Tuning a minibinder against V-type proton ATPase subunit E

The starting design was a helical minibinder of 63 residues, modelled with its first helix lying along helices of the target, V-type proton ATPase subunit E from a Clostridiales bacterium. Every structure and every verdict on binding below came from computer prediction, not measurement.

Target sequence: MSIEQIKDKILESAQQDARRIFDKAKMESRGKVYEAQRIADIKIREAKEKAIGDAMRLKSRKESIANLEARKMHLATKQEVISACFEEALAELRKLPKDRYIQLLAHKLEELEYREGEIVLNKEDLESIGEELLELVNRDGRKFVLSSDTLDILGGFVLRIGRVEMDSTLEMMVSSVRESITPEVVSVLFD

Starting design: NYKFPKATFIITPYVLIKESVDDDEEFEELKEIMKEKIKEKGEEENFEEFLEIMEEIYKELKN

Modelled complex:
Amino acid sequence: MSIEQIKDKILESAQQDARRIFDKAKMESRGKVYEAQRIADIKIREAKEKAIGDAMRLKSRKESIANLEARKMHLATKQEVISACFEEALAELRKLPKDRYIQLLAHKLEELEYREGEIVLNKEDLESIGEELLELVNRDGRKFVLSSDTLDILGGFVLRIGRVEMDSTLEMMVSSVRESITPEVVSVLFD
Amino acid sequence: NYKFPKATFIITPYVLIKESVDDDEEFEELKEIMKEKIKEKGEEENFEEFLEIMEEIYKELKN
């Protein structure tokens, strides 16, 4: 084998080694790019899934808050209707026939179990029923008097006994039953 | 709109029975007064229902 043949074999081997090294580096580079793309695709998918999940939770929370706010508005409207029923009932009590109204006040005064005191009425009632009421409640030896002072009440009376005032107004009579009867009122209105 | 008149006609007789009805005679008198109120509101078709409600209230409060 000549020196030229040995030189040619060494050069050929170096060229094959260089090509092998280059080809290996190229494959490794392509592999790294594909793996990086795969990892990026996974990260994008995971971020999208998280964003969708976060959006759904935010939507659900906002819907829950909106539903609660709607129920609060509906409750307030129902309370207004309920209160309107009690105001109408109060107005109906004011429209009782005179004899029945006097009977109501006399019965209420008897329930208080006092035998004397100053009966305070509104101005209209003092003029229209005051004397008839007084005559009725004093028949059994009781010593009530009518006050010349009047109150700005819809109806009924306040009984003054020294420093004590007993509230027997129509407003108080309706208020005193409100808790007891509201469930039935609600049932009739909304069921 | 009979629901609103009906609800109001629970409250008024409840107050009146509680505060001023001691016996059956006074209760019957109250029923006649309430019949006139029902008639004024145009709820005559519901007389029996309103009177039944008054009977239940009377029984509950006085028995």

In helix 1, the binder's Phe4, Ile11, Val15 and Leu16 covered a largely hydrophobic strip that included the target's Cys85, Phe86, Leu93, Leu104 and Val174. At the end of that helix, Glu19 formed a salt bridge with target Lys108, and the following loop hydrogen-bonded to target Arg100 and His107. From helix 2, Lys41 paired with target Glu88 and Glu92.

Each trial made several swaps in the parent sequence, meaning the best design up to that point. All target residues discussed are numbered above 80, so lower numbers always belong to the binder.

Trial 1. With K3R, T8V and E19D applied, predicted binding was reduced. Arg3 gained a hydrogen bond to the backbone of target Val188, and Val8 added Cys85 to the neighbours of the old threonine. The shorter Asp19 made a backbone hydrogen bond with target His107, but lost Met173 and the Lys108 salt bridge while staying near the like-charged Glu111. Losing that bridge may have outweighed the gains. The starting design remained the parent sequence.

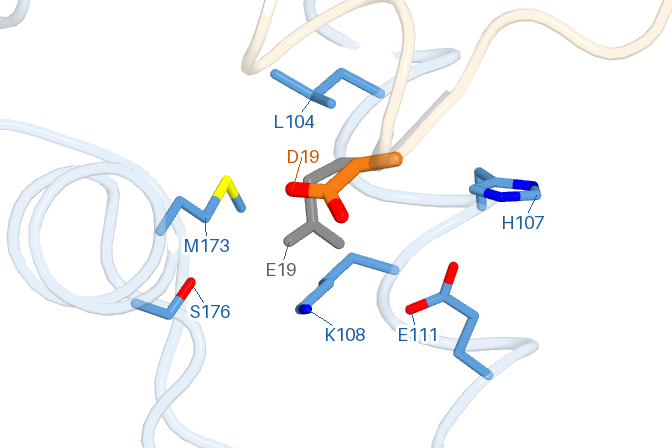
E19D near target His107, Lys108, Glu111 and Met173, with the old side chain in gray, the new one in orange and target residues in blue. Each close-up shows one of several predicted models, with close polar atoms joined by dashes; the discussion ignores those that don't recur across predictions.

Trial 2. What happened to predicted binding with K3E, Y14F and S20T was that it fell sharply. Glu3 made no lasting contact, while Phe14 lay against target Val177 and Ile181 as the tyrosine had. In the loop, Thr20 still touched target Leu104 but lacked serine's hydrogen bonds to Arg100 and His107. A branched side chain may have fitted poorly there, though the three effects could not be separated. None of the swaps was kept.

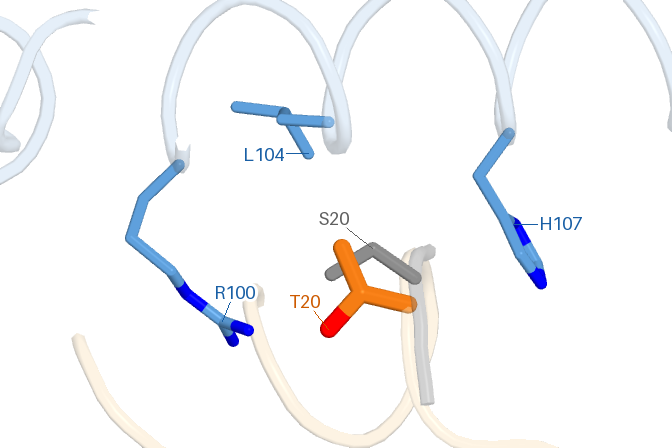
S20T beside target Arg100, Leu104 and His107.

Trial 3. Y14H, K37R and N63G were evaluated next, and this binder was predicted to bind more strongly than the parent sequence. His14 kept the contacts with target Val177 and Ile181, and Gly63 lay off the interface. In helix 2, Lys37 had hydrogen-bonded to the backbone of target Lys95, whereas Arg37 rested against that residue, despite their like charges, and formed a salt bridge with Glu92. Arginine's long reach and broad charged tip offered a plausible reason for the gain. All three swaps entered the parent sequence.

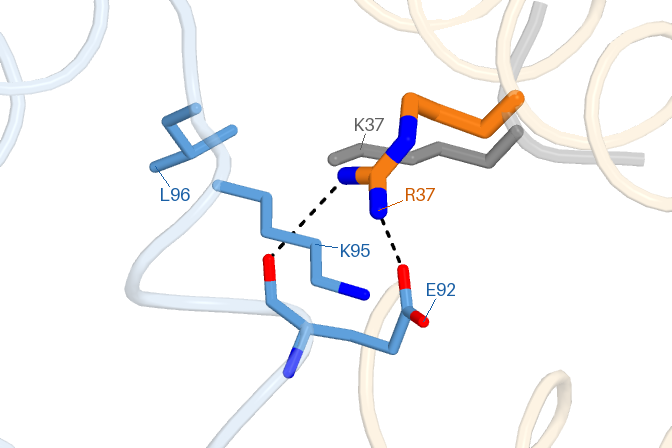
K37R among target Glu92, Lys95 and Leu96.

Trial 4. If H14W, V15W and K18L were made, binding would probably be severely compromised. The variant could not be placed reliably on the target, so its contacts were unknown. In the parent sequence, Val15 nestled against target Leu93, Met173 and Val174, with His14 and Lys18 beside Val177. Two tryptophans may simply have been too bulky for this stretch of helix 1. The swaps were dropped.

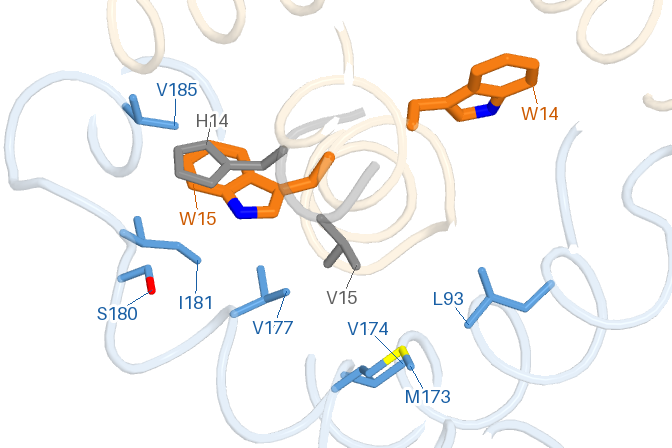
V15W and H14W with target Leu93, Met173, Val174, Val177 and Ile181.

Trial 5. The V15L, L16S and E19Q variant was expected to show much weaker binding than the parent sequence. Again no dependable bound model emerged. Leu16 had covered target Leu93, Leu96 and Leu104, which a small polar serine could hardly do. Glutamine removed the charge that paired with target Lys108, and leucine enlarged the closely surrounded position 15. Any of these could have hurt, and none was carried forward.

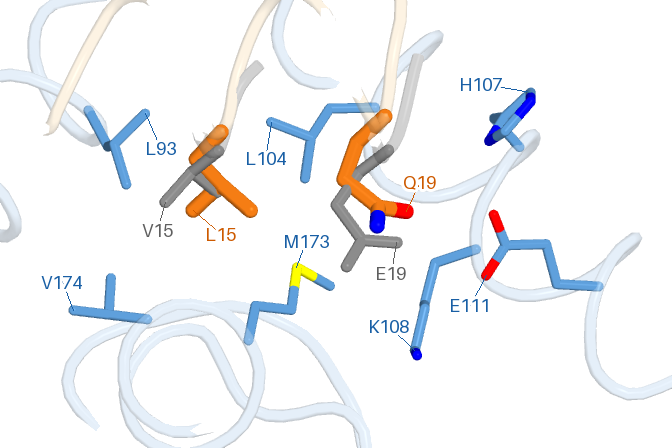
E19Q and V15L with target Leu93, Lys108, Met173 and Val174.

Trial 6. With K6W, I10V and K18N applied, modelled binding was greatly reduced. Trp6 lay on target Val185 and Leu189, whereas the lysine had touched Val188. The shorter Val10 lost target Glu184 and Val188, and Asn18 lost Val177. The unchanged Phe4 also left its patch, while Ala7 picked up target Glu88 and Ala89, suggesting that the start of helix 1 had shifted. The parent sequence stayed.

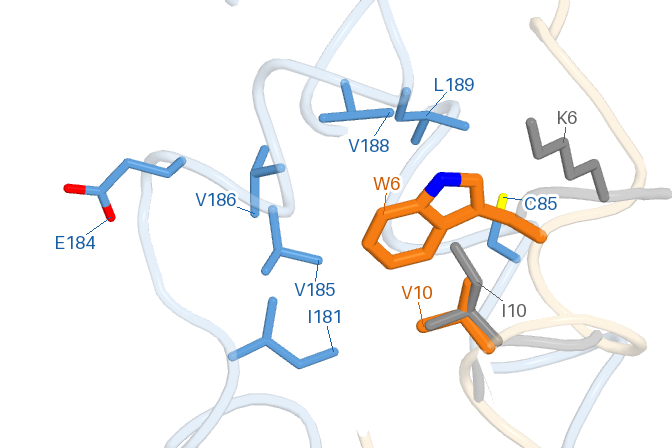
K6W and I10V near target Glu184, Val185, Val188 and Leu189.

Trial 7. Under E19M, S20Y and D22H, predicted binding went down steeply. Met19 lay against target Leu104 and Met173 but could not pair with Lys108. Tyr20 and His22 touched the target, yet lacked the hydrogen bonds that Ser20 had made to Arg100 and Asp22 to His107. Although the binder's Glu29 gained a salt bridge with Arg100, bulk seemed a poor substitute for the original polar pairings. The swaps were discarded.

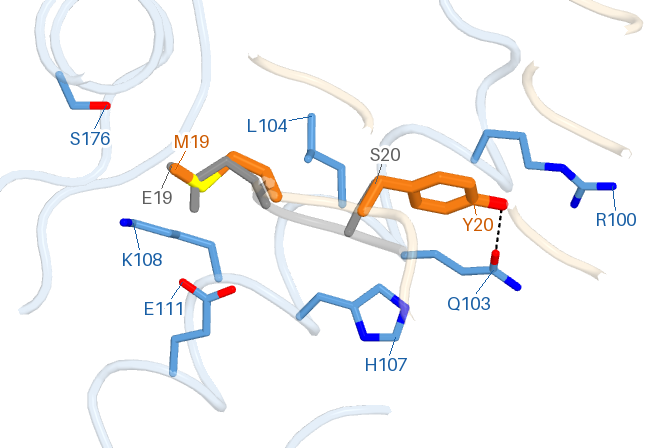
E19M and S20Y near target Arg100, Leu104, His107 and Lys108.

Trial 8. The next binder carried F4W, E19K and L30M, and was predicted to bind far more weakly than the parent sequence. Trp4 traded target Glu88 for Val81, and residue 30 still only grazed Arg100. Lys19 formed a salt bridge with target Glu111 but now faced a like charge in Lys108. Val15, Leu16 and Lys18 each lost a contact too, so the charge reversal may have loosened this end of the helix. Nothing was retained.

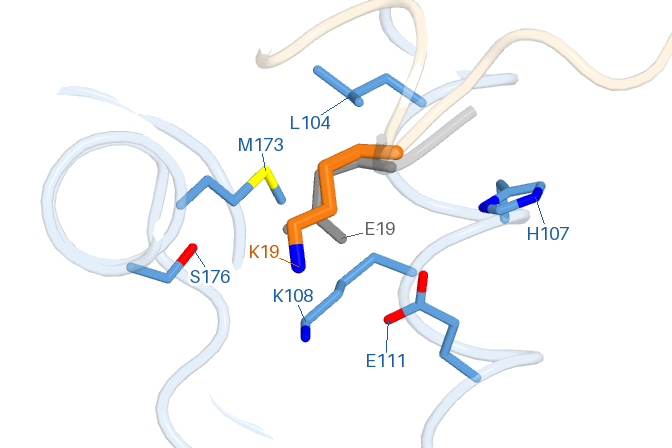
E19K with target His107, Lys108, Glu111 and Met173.

Trial 9. Were H14S, E26K and R37Y made, binding would be expected to suffer badly. The prediction settled on no trustworthy placement, leaving only the old contacts to reason from. His14 had covered target Val177 and Ile181, Glu26 had hydrogen-bonded to His107, and Arg37 had paired with Glu92. A tiny serine, a reversed charge and a neutral ring were all likely poor replacements. The parent sequence was unchanged.

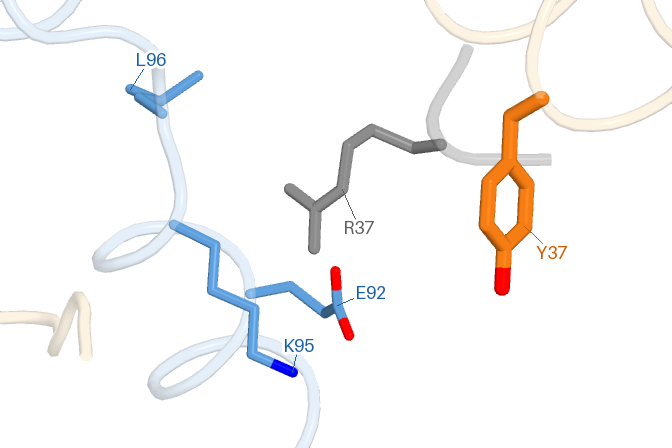
R37Y, with the variant laid onto the earlier design's pose, beside target Glu92, Lys95 and Leu96.

Trial 10. The K3R, T8V and T12V variant was predicted to show stronger binding than the parent sequence. Arg3 gave up lysine's salt bridge with target Asp191 but hydrogen-bonded to the backbone of Val188 and Leu189. Val8 kept its neighbours, target Glu88 and Ala89. Val12 lay on Ala89 and Glu92, losing threonine's contact with Leu93 and its hydrogen bond to the Ala89 backbone. Valine has threonine's shape without the hydroxyl, which may have suited this fairly nonpolar surface. All three swaps were kept. Two had also appeared in trial 1, so their value had to be judged together with the accompanying changes.

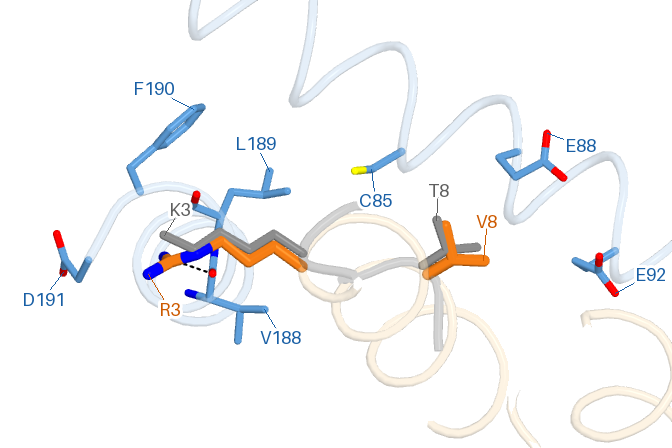
K3R and T8V near target Glu88, Val188, Leu189 and Asp191.

Trial 11. With F4T, K18R and E19L applied, computed binding was much reduced. Thr4 only brushed the target where phenylalanine had covered Ala84, Cys85 and Glu88. Arg18 exchanged a hydrogen bond to target Ser176 for contact with Val177, and Leu19 kept Met173 but lost Lys108. Helix 1 thus appeared to have lost a hold at each end, and the swaps were set aside.

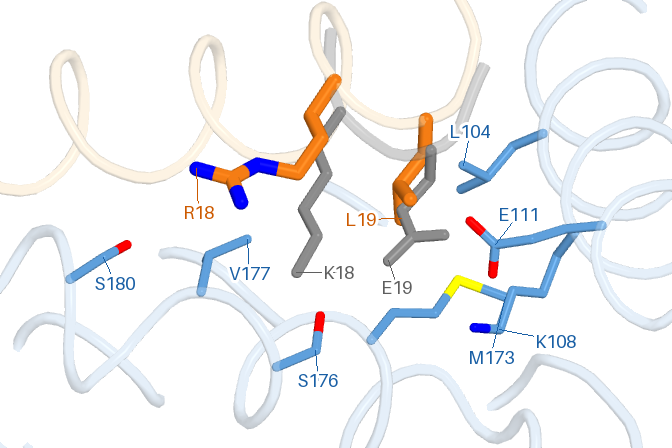
E19L and K18R with target Lys108, Met173, Ser176 and Val177.

Trial 12. What R3F, F4R and K18R did to predicted binding was to lower it greatly. Phe3 touched target Leu189 but could not make arginine's hydrogen bonds. Arg4 gained a salt bridge with target Glu88 and lost Ala84, Arg18 again left Ser176, and Ser20 lost its contacts with Arg100, Leu104 and His107. The new charge pair apparently could not offset these losses. The parent sequence stood.

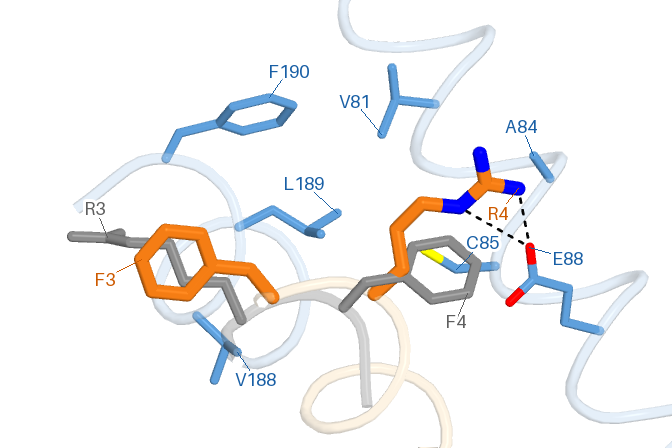
F4R and R3F near target Ala84, Cys85, Glu88 and Leu189.

Trial 13. E19D, N46H and F50L were evaluated together, and the binder was expected to bind more strongly than the parent sequence. Asp19 lost target Met173 and made a backbone hydrogen bond with His107, as in trial 1, but this time it also kept the Lys108 salt bridge. That difference may have mattered, although His46 and Leu50, both away from the target, could have acted through the binder's fold. All three swaps were carried forward.

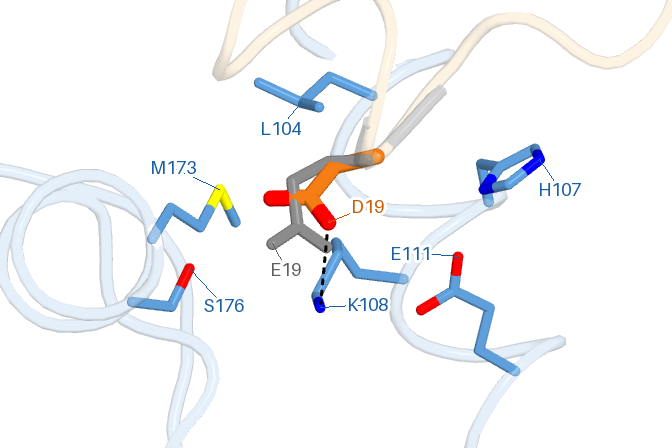
E19D beside target His107, Lys108, Glu111 and Met173.

Trial 14. If F27L, K39I and E43Q were made, binding would probably be about the same. None of these positions held a lasting contact with the target before or after, which fitted the result. The binder's Ile33 gained a contact with target Pro97, to no evident benefit. The parent sequence was retained.

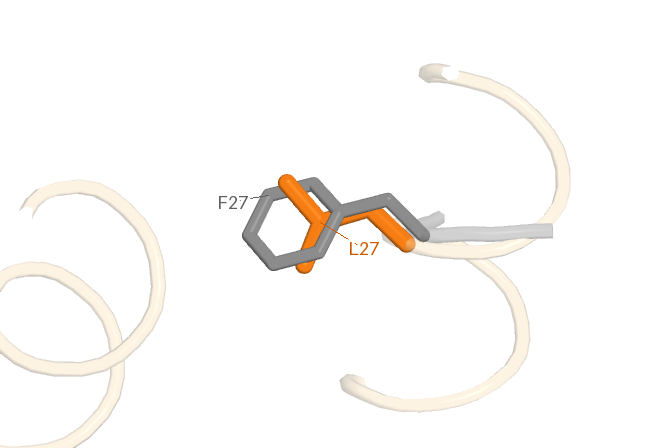
F27L, with no target residue close enough to be drawn.

Trial 15. The R3I, I33V and K41L variant was predicted to show weaker binding than the parent sequence. Ile3 still touched target Leu189 but lost the hydrogen bonds to its backbone and that of Val188. Val33 added target Pro97 to its contact with Arg100, while Leu41 gave up the salt bridges with Glu88 and Glu92. The lost polar links probably outweighed the added packing, and the swaps were not adopted.

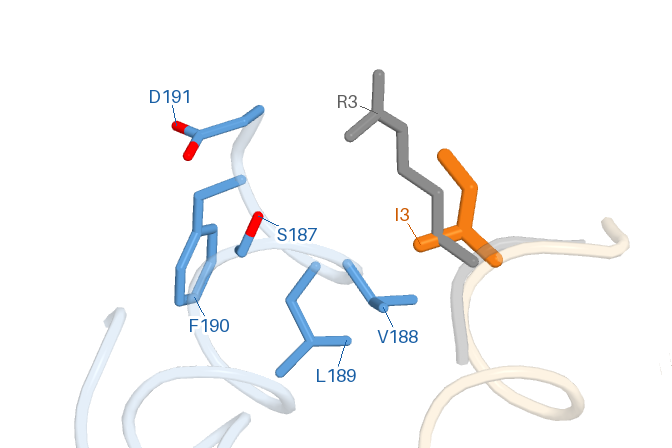
R3I near target Val188, Leu189 and Asp191.

The best design overall came from trial 13 and carried K3R, T8V, T12V, Y14H, E19D, K37R, N46H, F50L and N63G. It was predicted to bind far better than the starting design, with a confidently modelled interface.

Final design: NYRFPKAVFIIVPHVLIKDSVDDDEEFEELKEIMKERIKEKGEEEHFEELLEIMEEIYKELKG

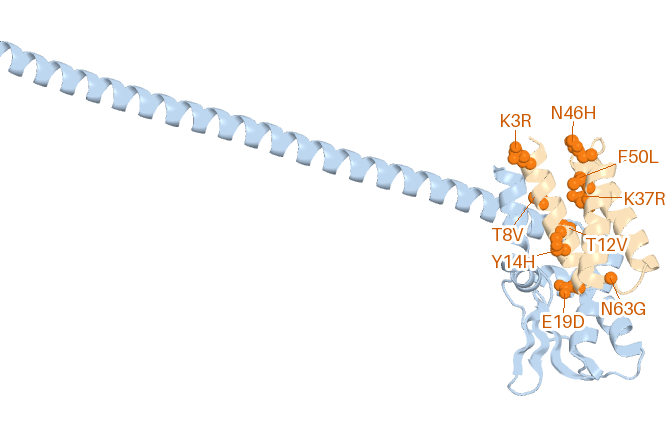
The whole final complex, with the target in pale blue, the binder in pale orange and side chains that differ from the start as orange spheres.

Because swaps always came in groups, the lessons for single positions remained inferences. The predictions favored a nonpolar face on binder helix 1, with Phe4 over target Ala84 and Cys85, valines at 8 and 12 beside Ala89, the never-varied Ile11 against Phe86 and Val185, and Val15 and Leu16 around Leu93. At the edges they favored polar partners: Arg3 for the backbone of target Val188 and Leu189, an acid at 19 that reached Lys108, small polar residues at 20 and 22 near Leu104 and His107, and Arg37 and Lys41 facing Glu92 and Glu88. They disfavored sets of swaps that replaced Phe4, put tryptophan at 6 or 14, enlarged Val15, shrank Leu16, removed the negative charge at 19, or traded the edge salt bridges and hydrogen bonds for hydrophobic bulk.